# Mutating a minibinder against a Balneatrix alpica protein

The target is a carboxymuconolactone decarboxylase family protein from Balneatrix alpica.

Target sequence: MSRFPYQQLFNSLLTPLVQLEQQLQQCSQAHPQLSFSLLELIRYRVSSLNGCAFCIDMHSKEARHHGESEQRLYGTQVWRDTPYYSALECAALEWAEALTLTEGRVDDETYQRVAAHFPGESLVHLSLAITAINSWNRLERAFKSPVGGYQVGSLG

Starting minibinder: SRLMRIAREELDRLDSPQEQIRLMQDFFVAAMARGDDEDAAELARIMKRFANENKDGISPSDRFYVNMITFFFNQ

A model of the two together, with the target as the first chain:
Amino acid sequence: MSRFPYQQLFNSLLTPLVQLEQQLQQCSQAHPQLSFSLLELIRYRVSSLNGCAFCIDMHSKEARHHGESEQRLYGTQVWRDTPYYSALECAALEWAEALTLTEGRVDDETYQRVAAHFPGESLVHLSLAITAINSWNRLERAFKSPVGGYQVGSLG
Amino acid sequence: SRLMRIAREELDRLDSPQEQIRLMQDFFVAAMARGDDEDAAELARIMKRFANENKDGISPSDRFYVNMITFFFNQ
Repeated sequence: MSRFPYQQLFNSLLTPLVQLEQQLQQCSQAHPQLSFSLLELIRYRVSSLNGCAFCIDMHSKEARHHGESEQRLYGTQVWRDTPYYSALECAALEWAEALTLTEGRVDDETYQRVAAHFPGESLVHLSLAITAINSWNRLERAFKSPVGGYQVGSLG
Repeated sequence: SRLMRIAREELDRLDSPQEQIRLMQDFFVAAMARGDDEDAAELARIMKRFANENKDGISPSDRFYVNMITFFFNQ
């Protein structure tokens, strides 16, 4: 099932991605609307869009541990047609789709709707978070880390 | 090592688990950037134990970050 265990390069080739994650985690203090809950919802949705089994497992576990409902996670596939999300959350989900699904353009109307909720630097921050999870999704799809072993809140 | 001695001294000056875990993360990233594999491994173990012992004092974002990096580092 597993391919090359690329995680062994975590402290070498992957260091820049680890540093990006540290930066993103620190920037949440400057932009309260980019809460941990929102970012996990986005990470889960992007991971389902990309078909990343490891990341779906990891981020659904993290979201649930922090109090996210199963119904809201299931609903991300059809977020436009469900009443589960705030306007802010819908804007973030729309942006996640716009930056993940590469067939279309990111048009001005989409940018304007999203920027109304995430002005200025906060939109760059959200965009980087989406970019980061896309990068991890692609690595995990390529190397197929074993799924199901991730444990939330316990490291042993 | 010199990095680990400095890290221990700076951590002893802090009282907040939140501040302490953030400083551990800074030293971990510094060790990785220098290629100090032994220091990075030790910091990963220290962070893992500390996060488990201080679950209520550490933000969800920092707990996630520590869980994520130690999972990848140790796999």

Nothing was measured at the bench: all structures and changes in binding are computational predictions.

## p.Phe64Ala/p.Tyr65Arg

Binder Phe64 lay against target Phe36, Met58, His59 and Glu62, and binder Tyr65 against target Glu21 and Gln22. Predicted affinity decreased sharply, so the starting sequence remained the working design. The mutant could not be placed reliably on the target, perhaps because two aromatic surfaces had vanished at once.

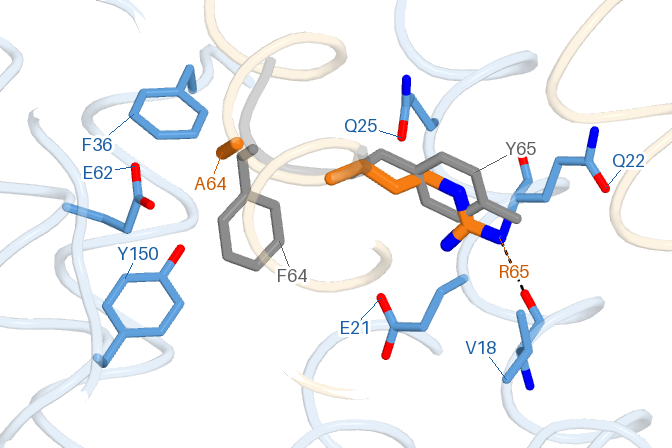
The p.Phe64Ala/p.Tyr65Arg site with target Glu21, Gln22, Phe36 and Glu62, showing old side chains in gray, new ones in orange and target residues in blue. Only one of the repeated predictions is pictured each time, with dashes for its possible hydrogen bonds; only those that persist from model to model count as bonds in the text.

## p.Lys48Arg/p.Phe64Tyr

Binder Lys48, in helix 3, touched target Leu155 and hydrogen-bonded to its backbone; Phe64, in helix 4, occupied the site around target Phe36. Computed binding went up greatly, and this became the working design. Arg48 retained the packing without the hydrogen bond, while Tyr64 kept phenylalanine's partners and added target Arg43. A hydroxyl-bearing ring may suit this partly polar site, though either mutation could have contributed.

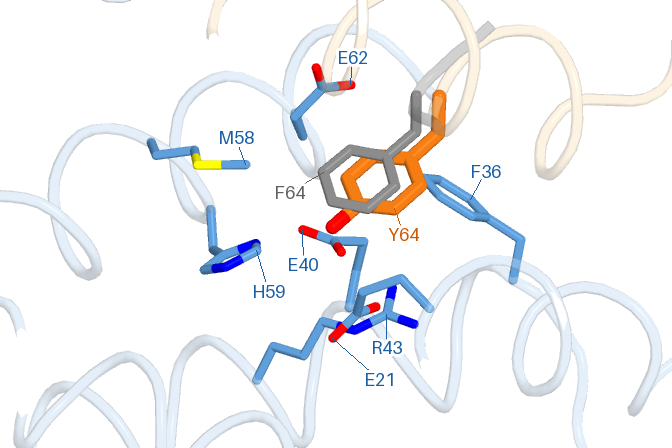
The p.Phe64Tyr site with target Phe36, Arg43, Met58, His59 and Glu62.

## p.Arg48Phe/p.Tyr64Val

Binder Arg48 rested on target Leu155, and Tyr64 spanned the site from target Phe36 to Glu62. Predicted affinity was far lower than for the working design. Phe48 still met Leu155, but Val64 lost target Arg43, Met58 and His59, suggesting that valine was too short.

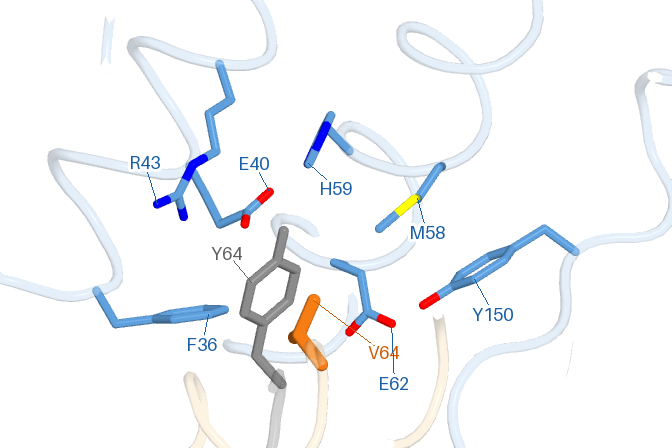
The p.Tyr64Val site with target Phe36, Arg43, Met58 and His59.

## p.Arg22Ala/p.Arg48His

Binder Arg22, in helix 2, hydrogen-bonded to target Gln29, while Arg48 leaned on target Leu155. Predicted binding was reduced, and the pair was dropped. Neither replacement held a lasting contact, probably for lack of reach.

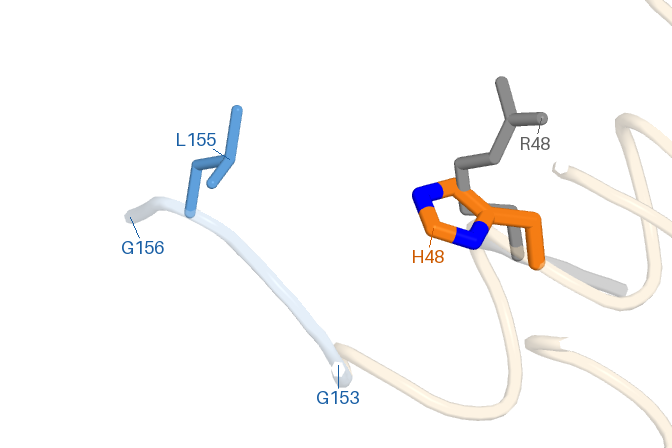
The p.Arg48His site with target Gly153, Leu155 and Gly156.

## p.Asp26Asn/p.Phe71Thr

Binder Asp26 hydrogen-bonded to target Gln22, and Phe71 covered target Gly149 and Tyr150. Computed binding went down steeply; neither mutation was kept. Asn26 bonded to target Gln26 instead, and Thr71 touched only target Phe54. Losing a flat ring against the target's loop was a plausible cost, inseparable here from losing aspartate's charge.

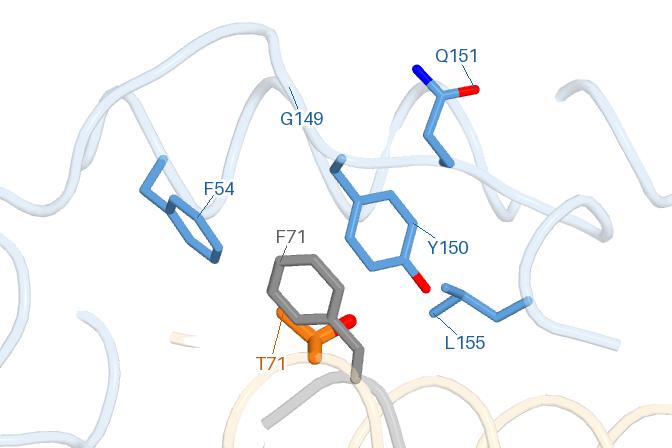
The p.Phe71Thr site with target Phe54, Gly149 and Tyr150.

## p.Arg63Gln/p.Tyr65Phe

Binder Arg63 only grazed target His66, whereas Tyr65 lay along target Glu21, Gln22 and Gln25. Predicted affinity increased, and both mutations entered the working design. The new side chains had the same partners as the old, so the contacts did not explain the gain, although the tyrosine hydroxyl appeared dispensable.

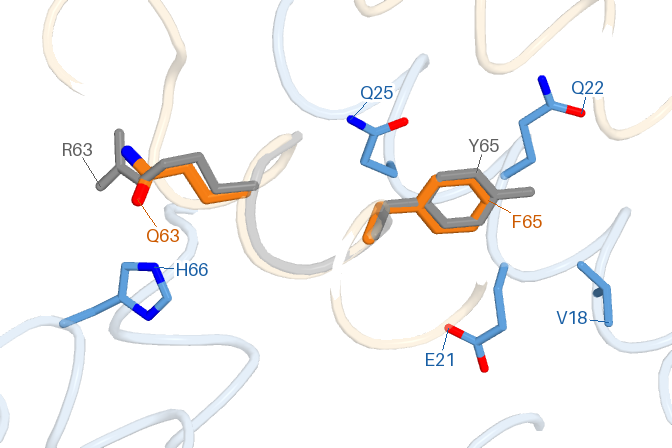
The p.Arg63Gln/p.Tyr65Phe site with target Glu21, Gln22, Gln25 and His66.

## p.Asn67His/p.Thr70Val

Binder Asn67 hydrogen-bonded to target Glu62, Tyr150 and the Gln151 backbone; Thr70 had no persistent partner. Predicted binding was improved, making this the working design. His67 kept the Glu62 bond, added one to the target's Gly153 backbone, and nestled against target Tyr150, Val152 and Leu155. Val70 also met Leu155. Together, a polar ring and a small hydrophobic side chain probably fitted the target's C-terminal loop more snugly.

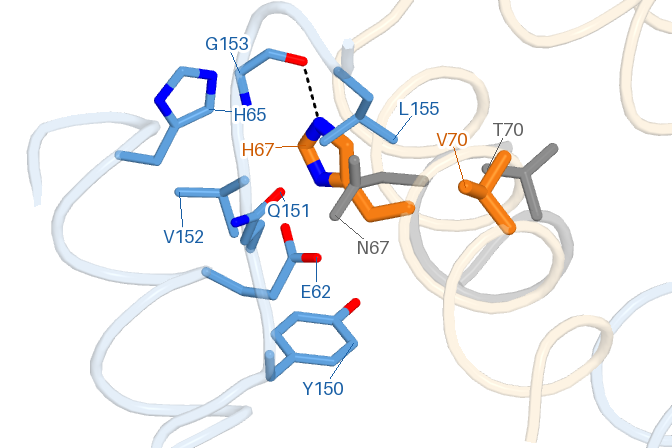
The p.Asn67His/p.Thr70Val site with target Glu62, Tyr150, Val152, Gly153 and Leu155.

## p.Phe65Leu/p.Phe72Glu

Binder Phe65 now touched target Gln22, and Phe72 sat among target Gln7, Phe10, Phe54 and Met58. Predicted affinity fell far below that of the working design. No trustworthy bound arrangement emerged. Burying glutamate's charge among mostly nonpolar residues was a likely penalty, though Leu65 may have added to it.

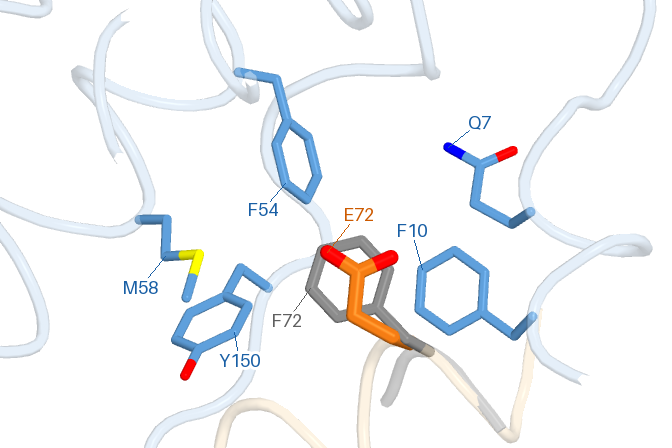
The p.Phe72Glu site with target Gln7, Phe10, Phe54 and Met58.

## p.Arg22Gln/p.Phe71His

At this stage binder Arg22 contacted target Gln25, and Phe71 contacted target Phe54, Gly149 and Tyr150. Predicted binding was essentially unchanged, and the working design stood. Binder Gln22 merely brushed target Gln29. His71 preserved the packing with Phe54 and Tyr150 and hydrogen-bonded to target Gln7, so one ring could apparently substitute for another.

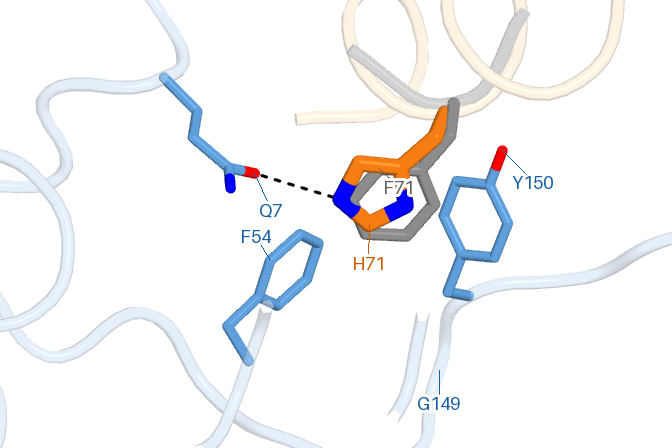
The p.Phe71His site with target Gln7, Phe54, Gly149 and Tyr150.

## p.Arg48Glu/p.Phe71Tyr

Binder Arg48 and Phe71 both met the target's C-terminal loop, at Leu155 and around Tyr150 respectively. Computed binding went down, and the design was set aside. Tyr71 kept phenylalanine's contacts, but Glu48 disengaged and binder Asn52 lost its hold on target Ser154 and Leu155. That pointed toward the shorter, oppositely charged residue at 48, without proving it responsible.

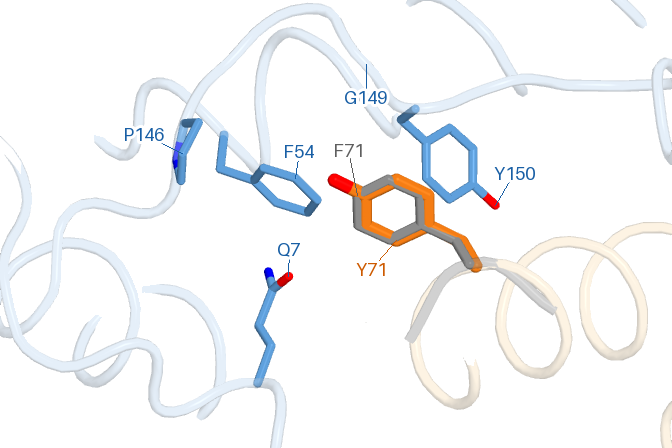
The p.Phe71Tyr site with target Phe54, Gly149 and Tyr150.

## p.Gln25Asn/p.Tyr64Gln

Binder Gln25 skimmed target Gln22 and Gln25, while Tyr64 filled the site beside target Phe36. Predicted affinity was lower, so the working design was retained. Binder Asn25 hydrogen-bonded to both glutamines, and Gln64 to target Glu40, but packing with target Arg43, Met58 and His59 disappeared. The new bonds seemingly could not replace a broad aromatic face.

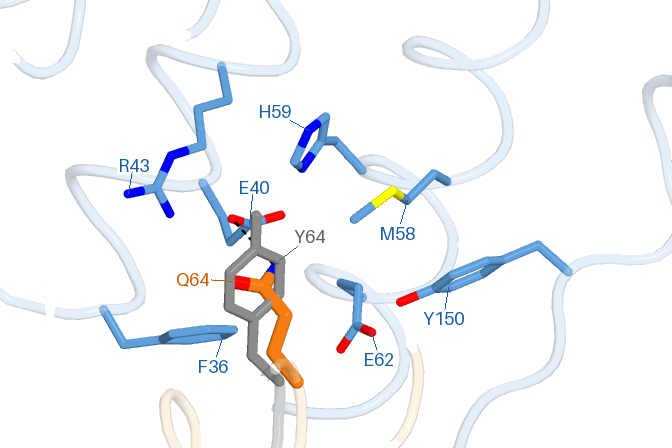
The p.Tyr64Gln site with target Phe36, Glu40, Arg43, Met58 and His59.

## p.Phe71His/p.Phe72Met

Binder Phe71 and Phe72 shared target Phe54, with Phe72 also reaching target Gln7, Phe10 and Met58. Computed binding stayed about level, and neither mutation was adopted. His71 again bonded to Gln7, while Met72 settled against target Phe10 and Trp136. This suggested that a large, flexible hydrophobic side chain could serve at 72.

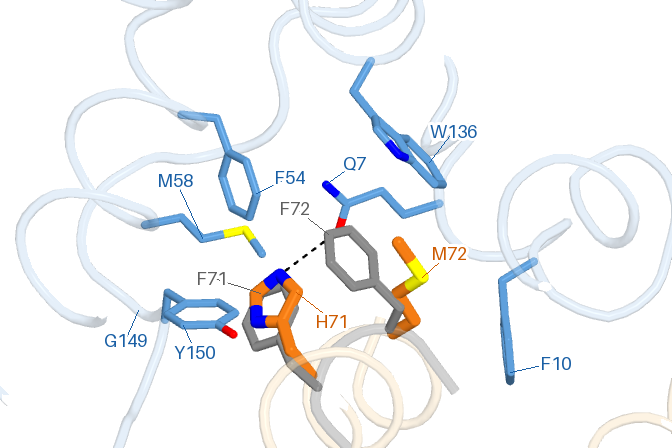
The p.Phe71His/p.Phe72Met site with target Gln7, Phe10, Phe54 and Trp136.

## p.Met32Tyr/p.Ala33Tyr

In binder helix 2, Met32 fitted against target Phe10, Asn11, Thr15 and Val18, and Ala33 scarcely reached target Thr15 and Gln19. Predicted binding was greatly reduced, and the pair was discarded. Tyr33 packed against Thr15 and Gln19, but Tyr32 lost Thr15 and Val18, and binder Phe28 and Phe73 came away from Phe10. The bulky rings may have crowded the helices apart.

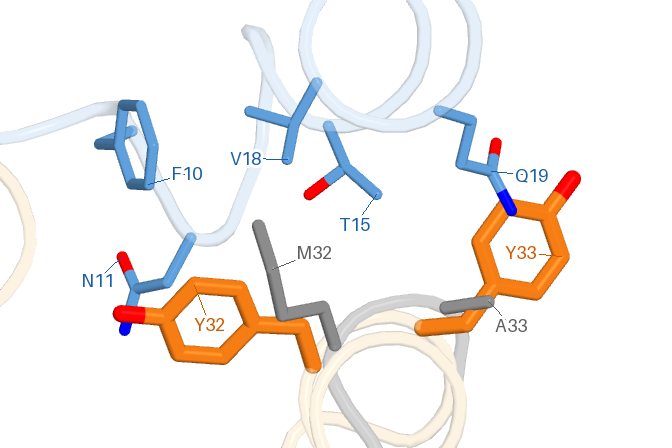
The p.Met32Tyr/p.Ala33Tyr site with target Phe10, Thr15, Val18 and Gln19.

## p.His67Arg/p.Phe71Ser

Binder His67 bridged target Glu62 and the C-terminal loop, which Phe71 also touched alongside target Phe54. Predicted affinity decreased, leaving the working design in place. Arg67 formed a salt bridge with Glu62 but lost target Tyr150 and Gly153, and Ser71 kept only Tyr150. The charge pair probably did not repay the lost ring packing.

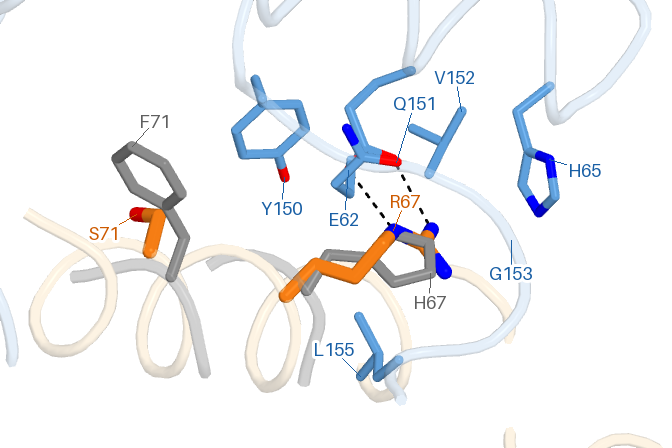
The p.His67Arg/p.Phe71Ser site with target Glu62, Tyr150, Val152 and Gly153.

## p.Phe72Pro/p.Phe73Ile

Binder Phe72 occupied the hydrophobic patch at target Phe10, and Phe73 touched target Phe10 and Asn11. A large drop in computed binding ruled the pair out. Pro72 lost target Phe54 and Met58, and Ile73 made no stable contact. Proline, lacking a backbone amide hydrogen, may also have disturbed the end of helix 4.

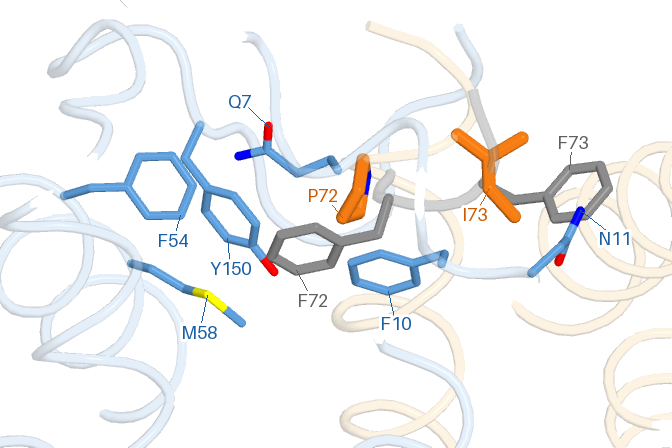
The p.Phe72Pro/p.Phe73Ile site with target Phe10, Asn11, Phe54 and Met58.

## p.Ser61Leu/p.Phe71His

Binder Ser61 hydrogen-bonded through its backbone to target Gln25; Phe71 lay against target Phe54, Gly149 and Tyr150. Predicted affinity was lower, and the mutations were not retained. Leu61 kept the bond and added target Phe36, while His71 behaved as before. Since both earlier His71 designs had been neutral, leucine was the likelier cause, although its contacts did not show why.

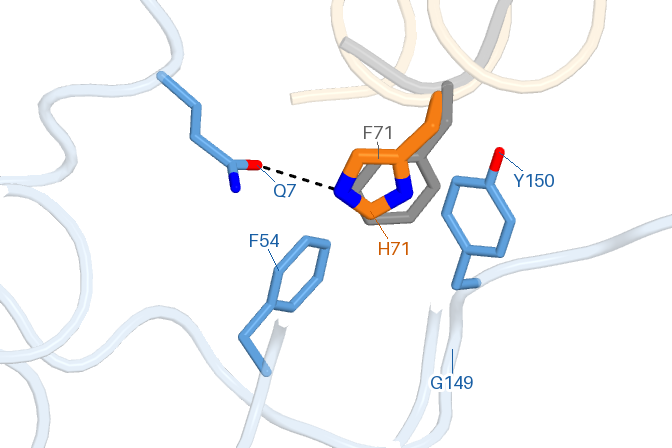
The p.Phe71His site with target Gln7, Phe54 and Tyr150.

## p.Gln25Tyr/p.Phe72Thr

Binder Gln25 made only glancing contact with target Gln22 and Gln25, while Phe72 engaged target Gln7, Phe10, Phe54 and Met58. Computed binding went down heavily, and the working design stayed. The complex could not be modelled with confidence. Threonine was probably too small and polar for the patch, though Tyr25 might also have interfered.

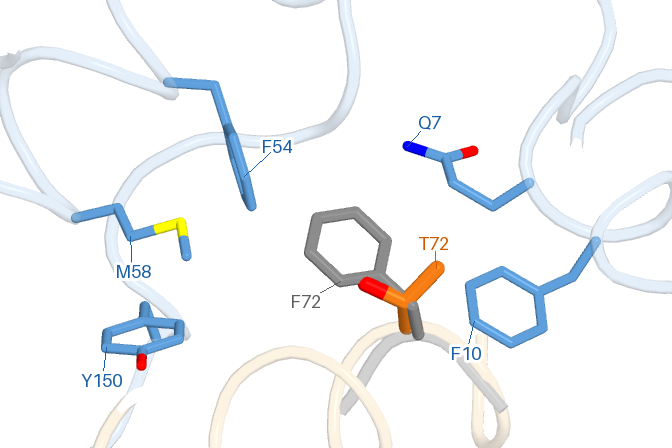
The p.Phe72Thr site with target Gln7, Phe10, Phe54 and Met58.

## p.Phe65Ile/p.Gln75Phe

Binder Phe65 rested on target Gln22, and the terminal Gln75 on target Gln7. Predicted affinity was much lower, so neither mutation was carried forward. Ile65 moved to target Glu21 and Gln25, Phe75 reached target Phe10, and binder Val29 and Met32 lost some partners. Either mutation may have shifted how the binder sat.

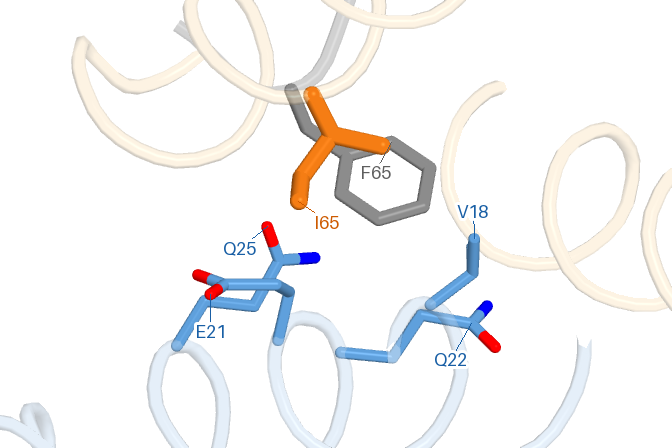
The p.Phe65Ile site with target Val18, Glu21, Gln22 and Gln25.

## The final design

The best design carried p.Lys48Arg/p.Arg63Gln/p.Phe64Tyr/p.Tyr65Phe/p.Asn67His/p.Thr70Val. Its interface was modelled confidently, and its predicted affinity was far higher than at the start.

Final sequence: SRLMRIAREELDRLDSPQEQIRLMQDFFVAAMARGDDEDAAELARIMRRFANENKDGISPSDQYFVHMIVFFFNQ

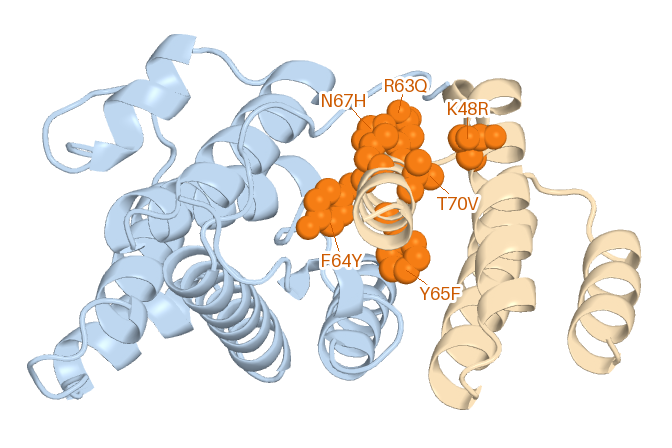
The final complex, with the target pale blue, the binder pale orange and side chains that differ from the start as orange spheres.

## What this target wants from a binder

Because mutations came in pairs, individual preferences remain inferences. The predictions favored an interface carried by binder helix 4: tyrosine at 64 between target Phe36, Arg43 and Met58, phenylalanine at 65 against target Gln22, phenylalanine or histidine at 71 by target Tyr150, and phenylalanine or methionine at 72 on target Phe10. They also favored holding the target's C-terminal loop with histidine at 67, valine at 70 and arginine at 48, and retaining binder Met32 and Phe73 beside target Phe10.

The predictions disfavored designs with nonaromatic residues at 64 or 65, small polar ones at 71, glutamate, threonine or proline at 72, or paired tyrosines at 32 and 33. Extra hydrogen bonds or a salt bridge were best sought without giving up broad packing.